A tyrosine sits in the middle of a helical face of the methanogenic corrinoid protein MtbC1, with hydrophobic side chains beside it and charged ones around the rim. That face is the target site for a 67-residue minibinder. All structures and binding outcomes here are computed, and none has been measured.

Target sequence: MTKEKMLKEIAENLVEMEPENVVKLCNEALNLGILPEEIIDNGLIAGMDEVGKLYEEEEYFVPEVLICADALYAGLDVVKPHITTEDATKPIKVVIGVVQGDTHDIGKIL

Starting binder: KKDKKDKKEELLALMESVLDKYADIADWISKVSSSSSNSSTAKVLAKLGPVFGVIAAIVKKEMEKMQ

In silico complex, binder last:
């Protein structure tokens, strides 16, 4: 599974109104070492760009856009913990050792 | 009538949920962007703002039509 294929599948599942699959693929992408920024930019945003196109072409309407937006939020909830407020230091691990260590363990389990 | 009212209420509830989540995400983007020194991260998060802005505009316009 290449990075480009993984990101494409995230975008496609977002467009297809599959929030559960988006969450699953975002977790898999993180476990493969794909940067959170790339997941957001090339997966989630890329998918919403296509949704916007479908809406403007009157292929999608408000209900479809809302479900796709929900998939976007679900994917962001997965990715958000991996985007740190201090990119030069290990985030939060010093305080409780929970964010970075738990992420590694979660990725091994998934 | 009744079916039409029920579907309207469901759509409005979904729209309100989307707008609530938009506010939460916007706050998160602001916090991370202001505290992050990683310009690559900040640039990607800046792209999310317009995406959510378009979604919110669509939702608000549709809610006004339903009034």
């Amino acid at each position: 599974m290449t990075k480009e294929k993984m990101l494409k599948e995230i975008a496609e599942n977002l467009v297809e109104m599959e929030p559960e699959n988006v969450v699953k693929l975002c977790n898999e992408a993180l476990n493969l070492g794909i940067l959170p920024e790339e997941i957001i930019d090339n997966g989630l945003i890329a998918g919403m760009d296509e949704v916007g196109k479908l809406y403007e072409e009157e292929e999608y309407f408000v209900p479809e856009v809302l479900i796709c937006a929900d998939a976007l939020y679900a994917g962001l909830d997965v990715v958000k913990p991996h985007i740190t407020t201090e990119d030069a230091t290990k985030p939060i691990k010093v305080v409780i050792g929970v964010v970075q260590g738990d992420t590694h363990d979660i990725g091994k389990i998934l | 009538k009744k079916d039409k009212k029920d579907k309207k209420e469901e759509l409005l509830a979904l729209m309100e949920s989307v707008l609530d989540k938009y506010a939460d995400i916007a706050d998160w983007i602001s916090k991370v962007s202001s505290s992050s020194s990683n310009s690559s991260t900040a640039k990607v998060l800046a792209k999310l703002g317009p995406v959510f802005g378009v979604i919110a505009a669509i939702v608000k316009k549709e809610m006004e039509k339903m009034q």

The tyrosine is Y73, and both binder helices reach it: the first through V18, K21 and I25, the second through F52. Around it, binder K21 and K47 form salt bridges with target D70 and D41. Each step modifies the reference, the best design so far, and is compared with it.

## Step 1: W28Q+T41N

If the binder is given W28Q+T41N, it is predicted to bind far worse. In the reference, W28 lies against target K80 and I83, while T41 hydrogen-bonds to target E37. The variant has no reliable pose, so we cannot trace the damage or divide it between the substitutions.

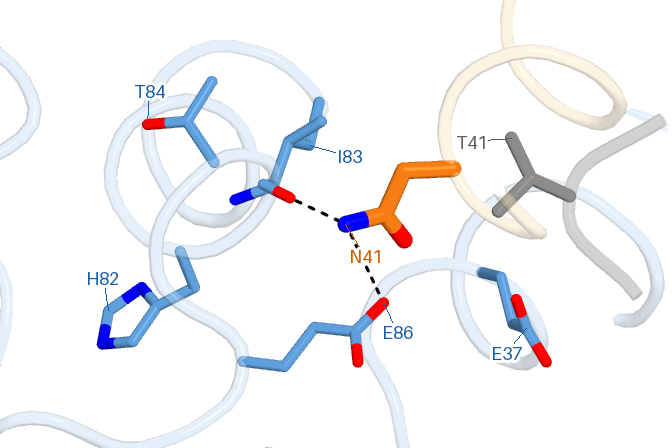
T41N is shown near target E37, I83 and T84, with the old side chain gray, the new one orange and target residues blue. Only one of the repeated predictions is pictured each time, with dashes for its possible hydrogen bonds; the text counts only contacts that most of the models share.

## Step 2: L11I+I58M

Should L11I+I58M be made, modelled recognition stays about the same. Binder position 11 only grazes target P63 and L66 either way. Methionine at 58 keeps the contact with target Y55 and adds V62 and V65, but the pair brings no net benefit and is dropped.

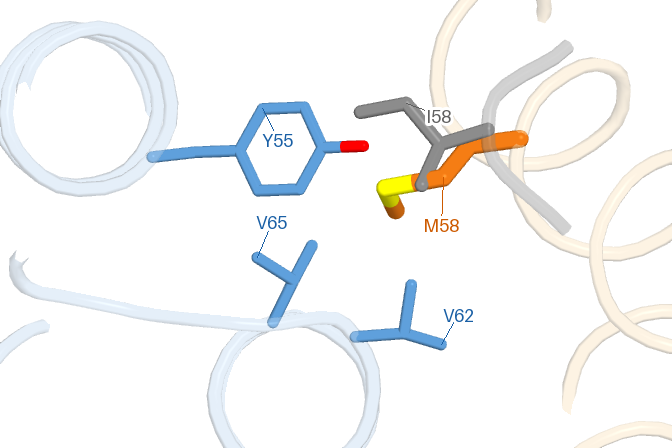
I58M is shown with target Y55, V62 and V65.

## Step 3: I25L

Assuming the binder acquires I25L, the complex is expected to be about as stable as before. Both isomers rest on target Y73 and L76, suggesting that the exact branching matters little. The reference keeps isoleucine.

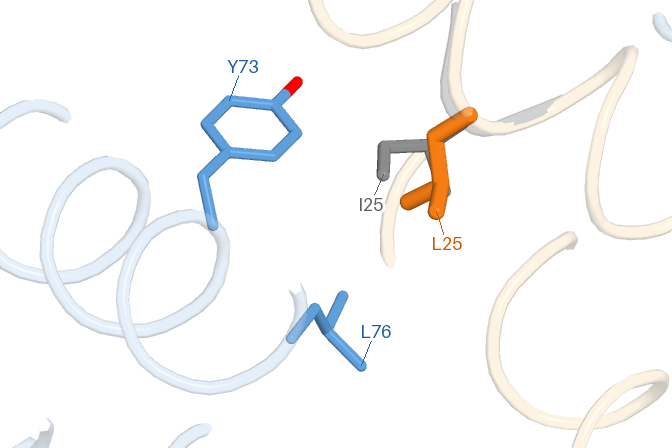
I25L is shown beside target Y73 and L76, with the old binder overlaid on the new pose.

## Step 4: W28L+S36Y

Given W28L+S36Y, the binder is predicted to bind worse. Loop residue S36 has no steady contact to lose, whereas W28 offers target K80 and I83 a broad ring that leucine may not replace. That remains a guess, since the substitutions come together and the new pose is uncertain.

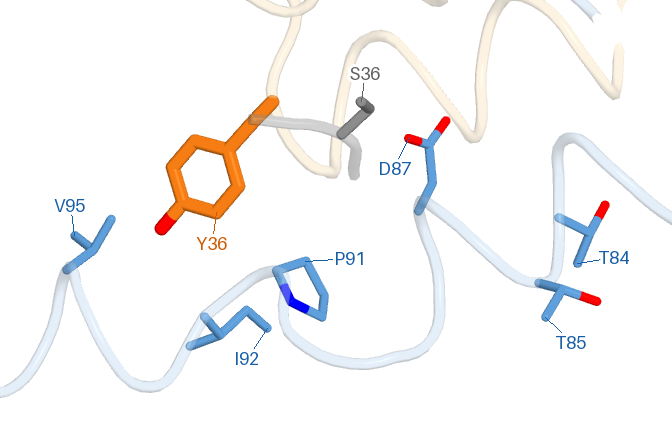
S36Y is shown near target T84, T85, D87 and I92.

## Step 5: F52W

Should F52W be made, predicted recognition improves, and this becomes the reference. The larger ring on helix 2 meets the same target residues, L72, Y73 and L76, but the binder shifts. Its D24 gains a hydrogen bond to target Y73 and a salt bridge to K80, while its V18 leaves Y73 and its L48 leaves target I40. The benefit may come from this repositioning.

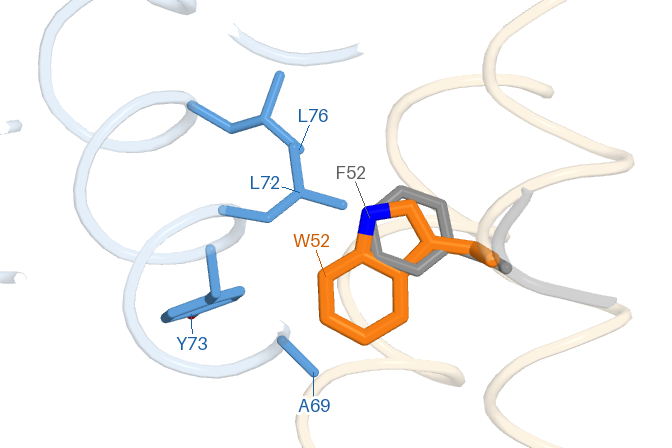
F52W is shown with target A69, L72, Y73 and L76.

## Step 6: W52A

Assuming the binder acquires W52A, the computed complex is far more stable, and alanine is carried forward. It gives up the ring's packing and only brushes target Y73. The binder moves again: V18 reaches target A69, I25 reaches target K80, K21 trades target D70 for D77, and D24 loses both new interactions.

Since tryptophan and alanine both beat phenylalanine, no simple size rule applies. Each probably permits a different seating of the helices, with alanine's the more favorable.

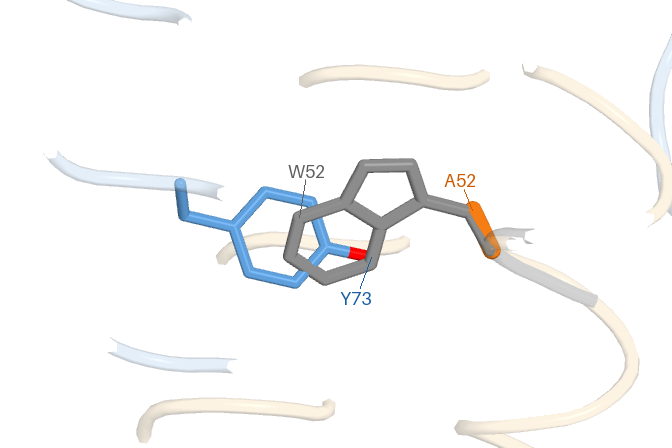
W52A is shown beside target Y73, with the old binder overlaid on the new pose.

## Step 7: S36Y+L48F

If the binder is given S36Y+L48F, it is expected to bind far worse. Y36 skims the target around A88, while F48 adds target L72 and Y73 to leucine's partners, I45 and L76. The pose changes, separating binder I25, T41 and K47 from target K80, E37 and I45, respectively. This step alone cannot assign the blame.

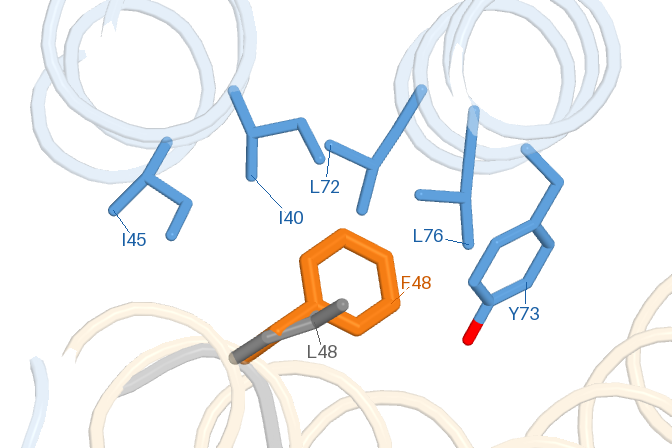
L48F is shown among target I40, I45, L72, Y73 and L76.

## Step 8: K61R

Should K61R be made, predicted recognition is essentially unaltered. The lysine has no steady partner, whereas arginine hydrogen-bonds to target Y55 in a shifted pose. Such a bond may only repay the cost of displacing water, and the reference stands.

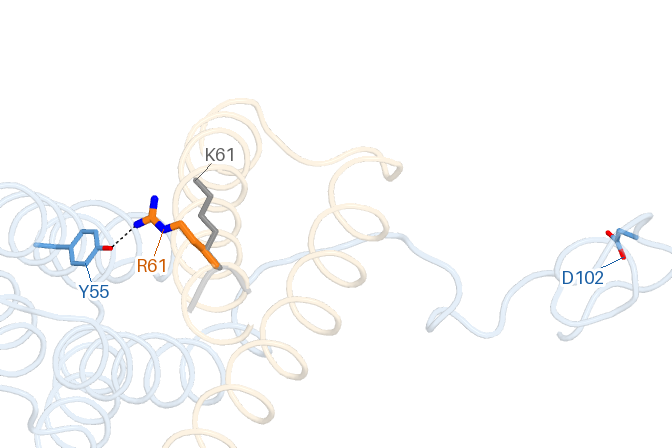
K61R is shown with target Y55 and D102.

## Step 9: V54M+K61R

Assuming the binder acquires V54M+K61R, modelled stability is much as before. Two previously unengaged positions now reach the target, M54 at G52 and R61 through its hydrogen bond to Y55. This edge of the site seems to offer little reward, and neither substitution is kept.

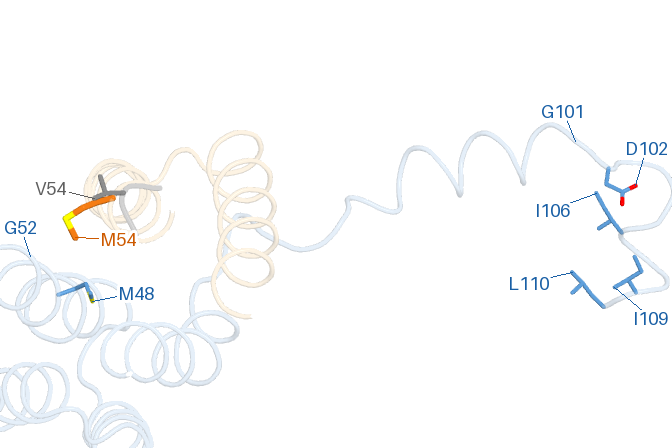
V54M is shown near target M48, G52 and I106.

## Step 10: A26P

Given A26P, the binder is predicted to bind far worse. Neither residue makes steady contact with the target, but proline lacks the backbone amide hydrogen a helix needs and probably distorts helix 1. Binder W28 gains target L76, while the contacts of I25, T41 and K47 with target K80, E37 and I45 disappear.

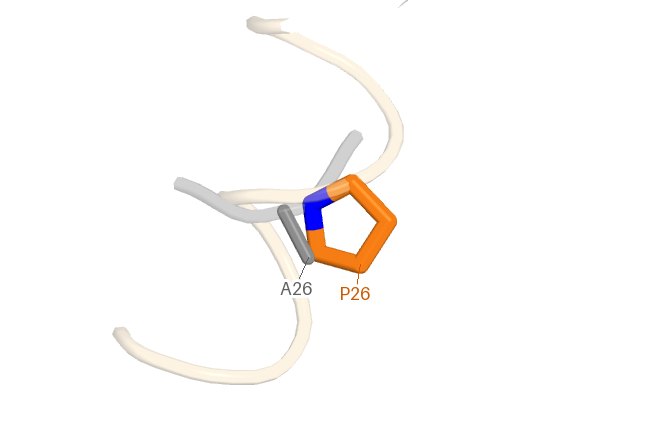
A26P is shown with the old binder overlaid on the new pose and no target residue near enough to draw.

## Step 11: S34T

Should S34T be made, computed recognition remains about the same. The pose moves, but neither small hydroxyl side chain engages the target consistently, which fits the neutral result. Serine stays.

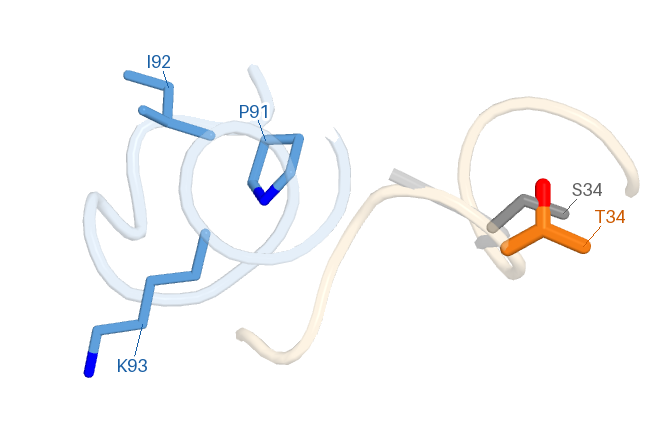
S34T is shown with target P91, I92 and K93.

## Step 12: K21E+K47D

Assuming the binder acquires K21E+K47D, the complex is predicted to be far less stable. In the reference, K21 lies on target Y73 and pairs with D77, while K47 lies on target I45 and pairs with D41. No dependable pose emerges for the variant. Setting carboxylates opposite carboxylates plausibly turns attraction into repulsion, though neither reversal is tested alone.

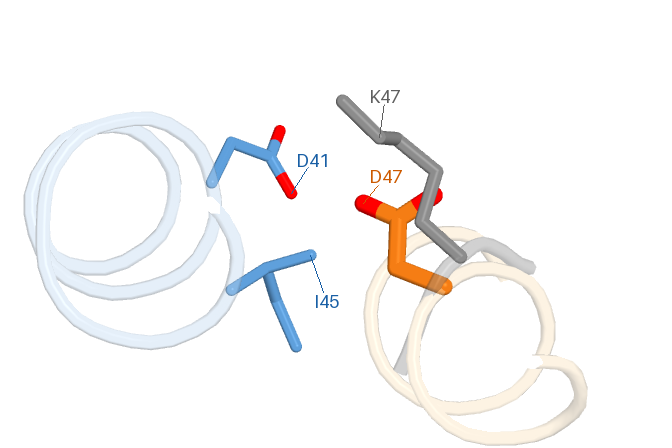
K47D is shown with target D41 and I45.

## Step 13: V54W

If the binder is given V54W, it is expected to bind about as well as before. Unlike valine, tryptophan reaches target G52, Y55 and V65, and binder V32 picks up target T85. As with methionine here, extra contact brings no evident advantage, so valine stays.

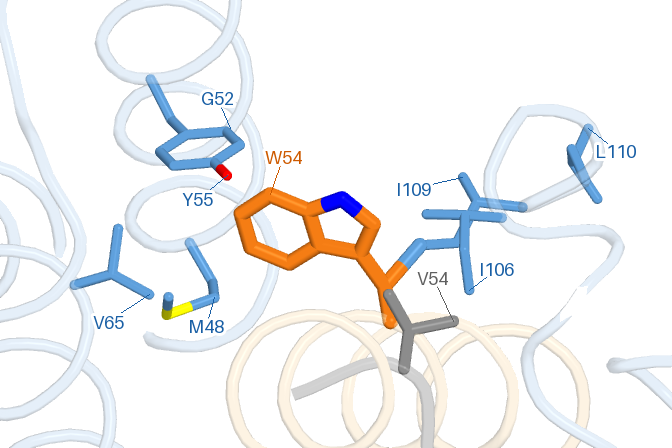
V54W is shown near target M48, G52, Y55 and V65.

## Step 14: S35N+A52P

Should S35N+A52P be made, modelled recognition deteriorates sharply. Binder position 35 swaps a glancing contact with target A88 for one with D87, and position 52 still just brushes Y73. However, the pose shifts, taking binder I25 off target K80 and V51 off target M48. Proline disturbing helix 2 is the likely cause, although S35N may contribute.

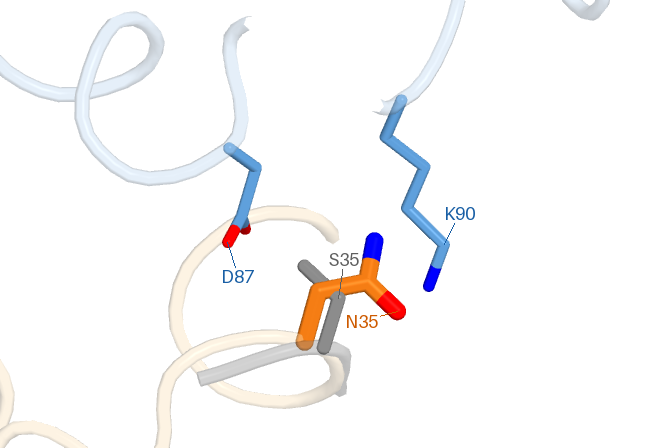
S35N is shown near target D87 and K90, with the old binder overlaid on the new pose.

## Step 15: I25Q+I29L

Assuming the binder acquires I25Q+I29L, the computed complex is far less stable. In the altered pose, Q25 retains target Y73 but loses L76 and K80, and a polar amide probably suits this hydrophobic patch poorly. Binder position 29 has no steady target contact either way, but could matter through the fold.

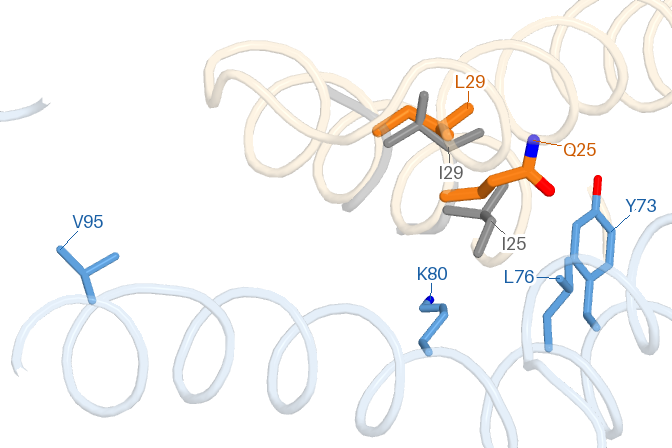
I25Q+I29L is shown with target Y73, L76, K80 and V95.

## Step 16: L48F

Given L48F alone, the binder is predicted to bind far worse, so this substitution suffices for a loss like that in step 7. The ring again adds target L72 and Y73, and binder W28 gains L76, but I25 loses target K80 and K47 loses target I45. The extra bulk seems to push the binder out of a better seating.

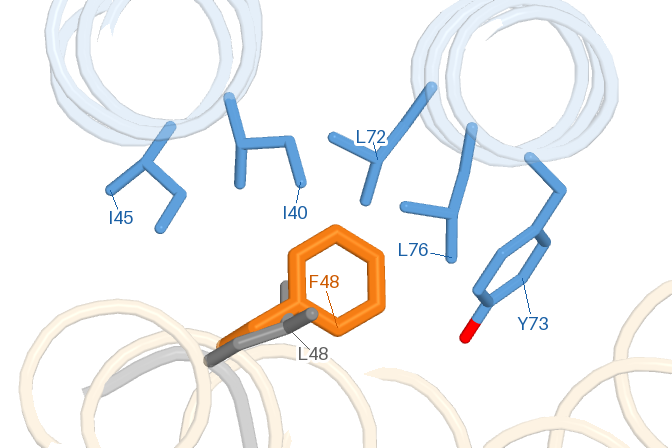
L48F is shown among target I45, L72, Y73 and L76, with the old binder overlaid on the new pose.

## Step 17: L14D+Y22S

Should L14D+Y22S be made, predicted recognition improves, and both substitutions enter the reference. L14 rests on target L66 and D70, whereas D14 hardly reaches L66. Y22 only grazes target Y73, whereas the smaller S22 hydrogen-bonds to it. As the binder resettles, K21 returns from target D77 to D70, L11 leaves target L66, and I25 leaves target K80. The new hydrogen bond is an attractive explanation, but neither substitution is isolated.

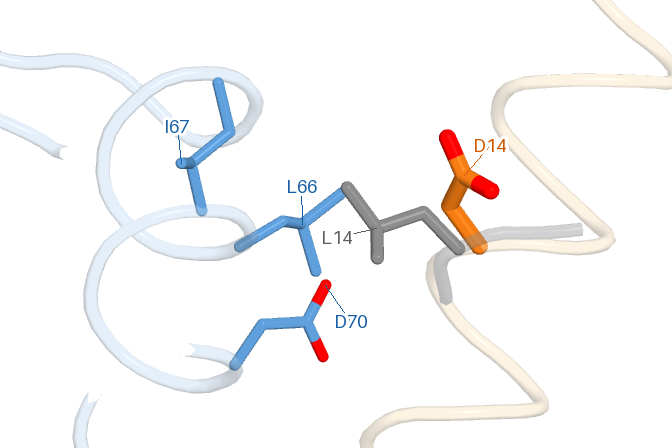
L14D is shown with target L66, I67 and D70.

## What the target wants

The best design carries L14D+Y22S+F52A relative to the start. It is predicted to bind far better, with a confidently modelled interface.

Final binder: KKDKKDKKEELLADMESVLDKSADIADWISKVSSSSSNSSTAKVLAKLGPVAGVIAAIVKKEMEKMQ

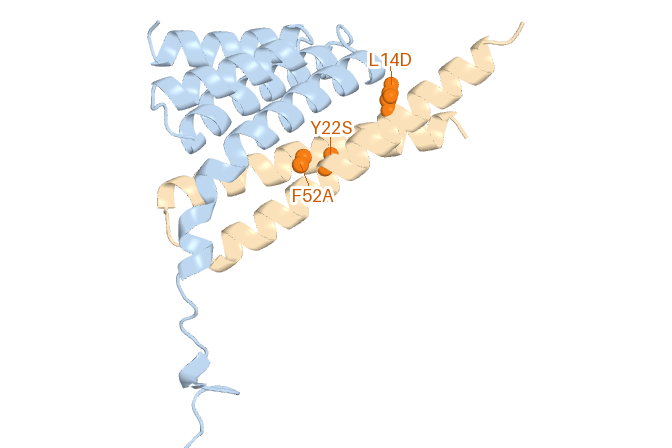
The final complex is shown with the target pale blue, the binder pale orange and side chains that differ from the start as orange spheres.

The predictions favor an aliphatic center on the binder: isoleucine or leucine at 25 against target Y73 and L76, and leucine at 48 against target I45 and L76. Alanine is the best residue tried at 52, and serine at 22 is favored together with aspartate at 14. Binder V18, V44, V51 and I55 supply further packing, though they are never varied.

At the rim, paired substitutions support keeping binder K21 and K47 opposite target aspartates, W28 against target K80 and I83, and T41 beside target E37. The predictions disfavor phenylalanine at 48 and proline within the helices, and probably also a polar residue at 25 or acids in place of those lysines. Additional contacts from binder positions 54, 58 and 61 bring no predicted gain.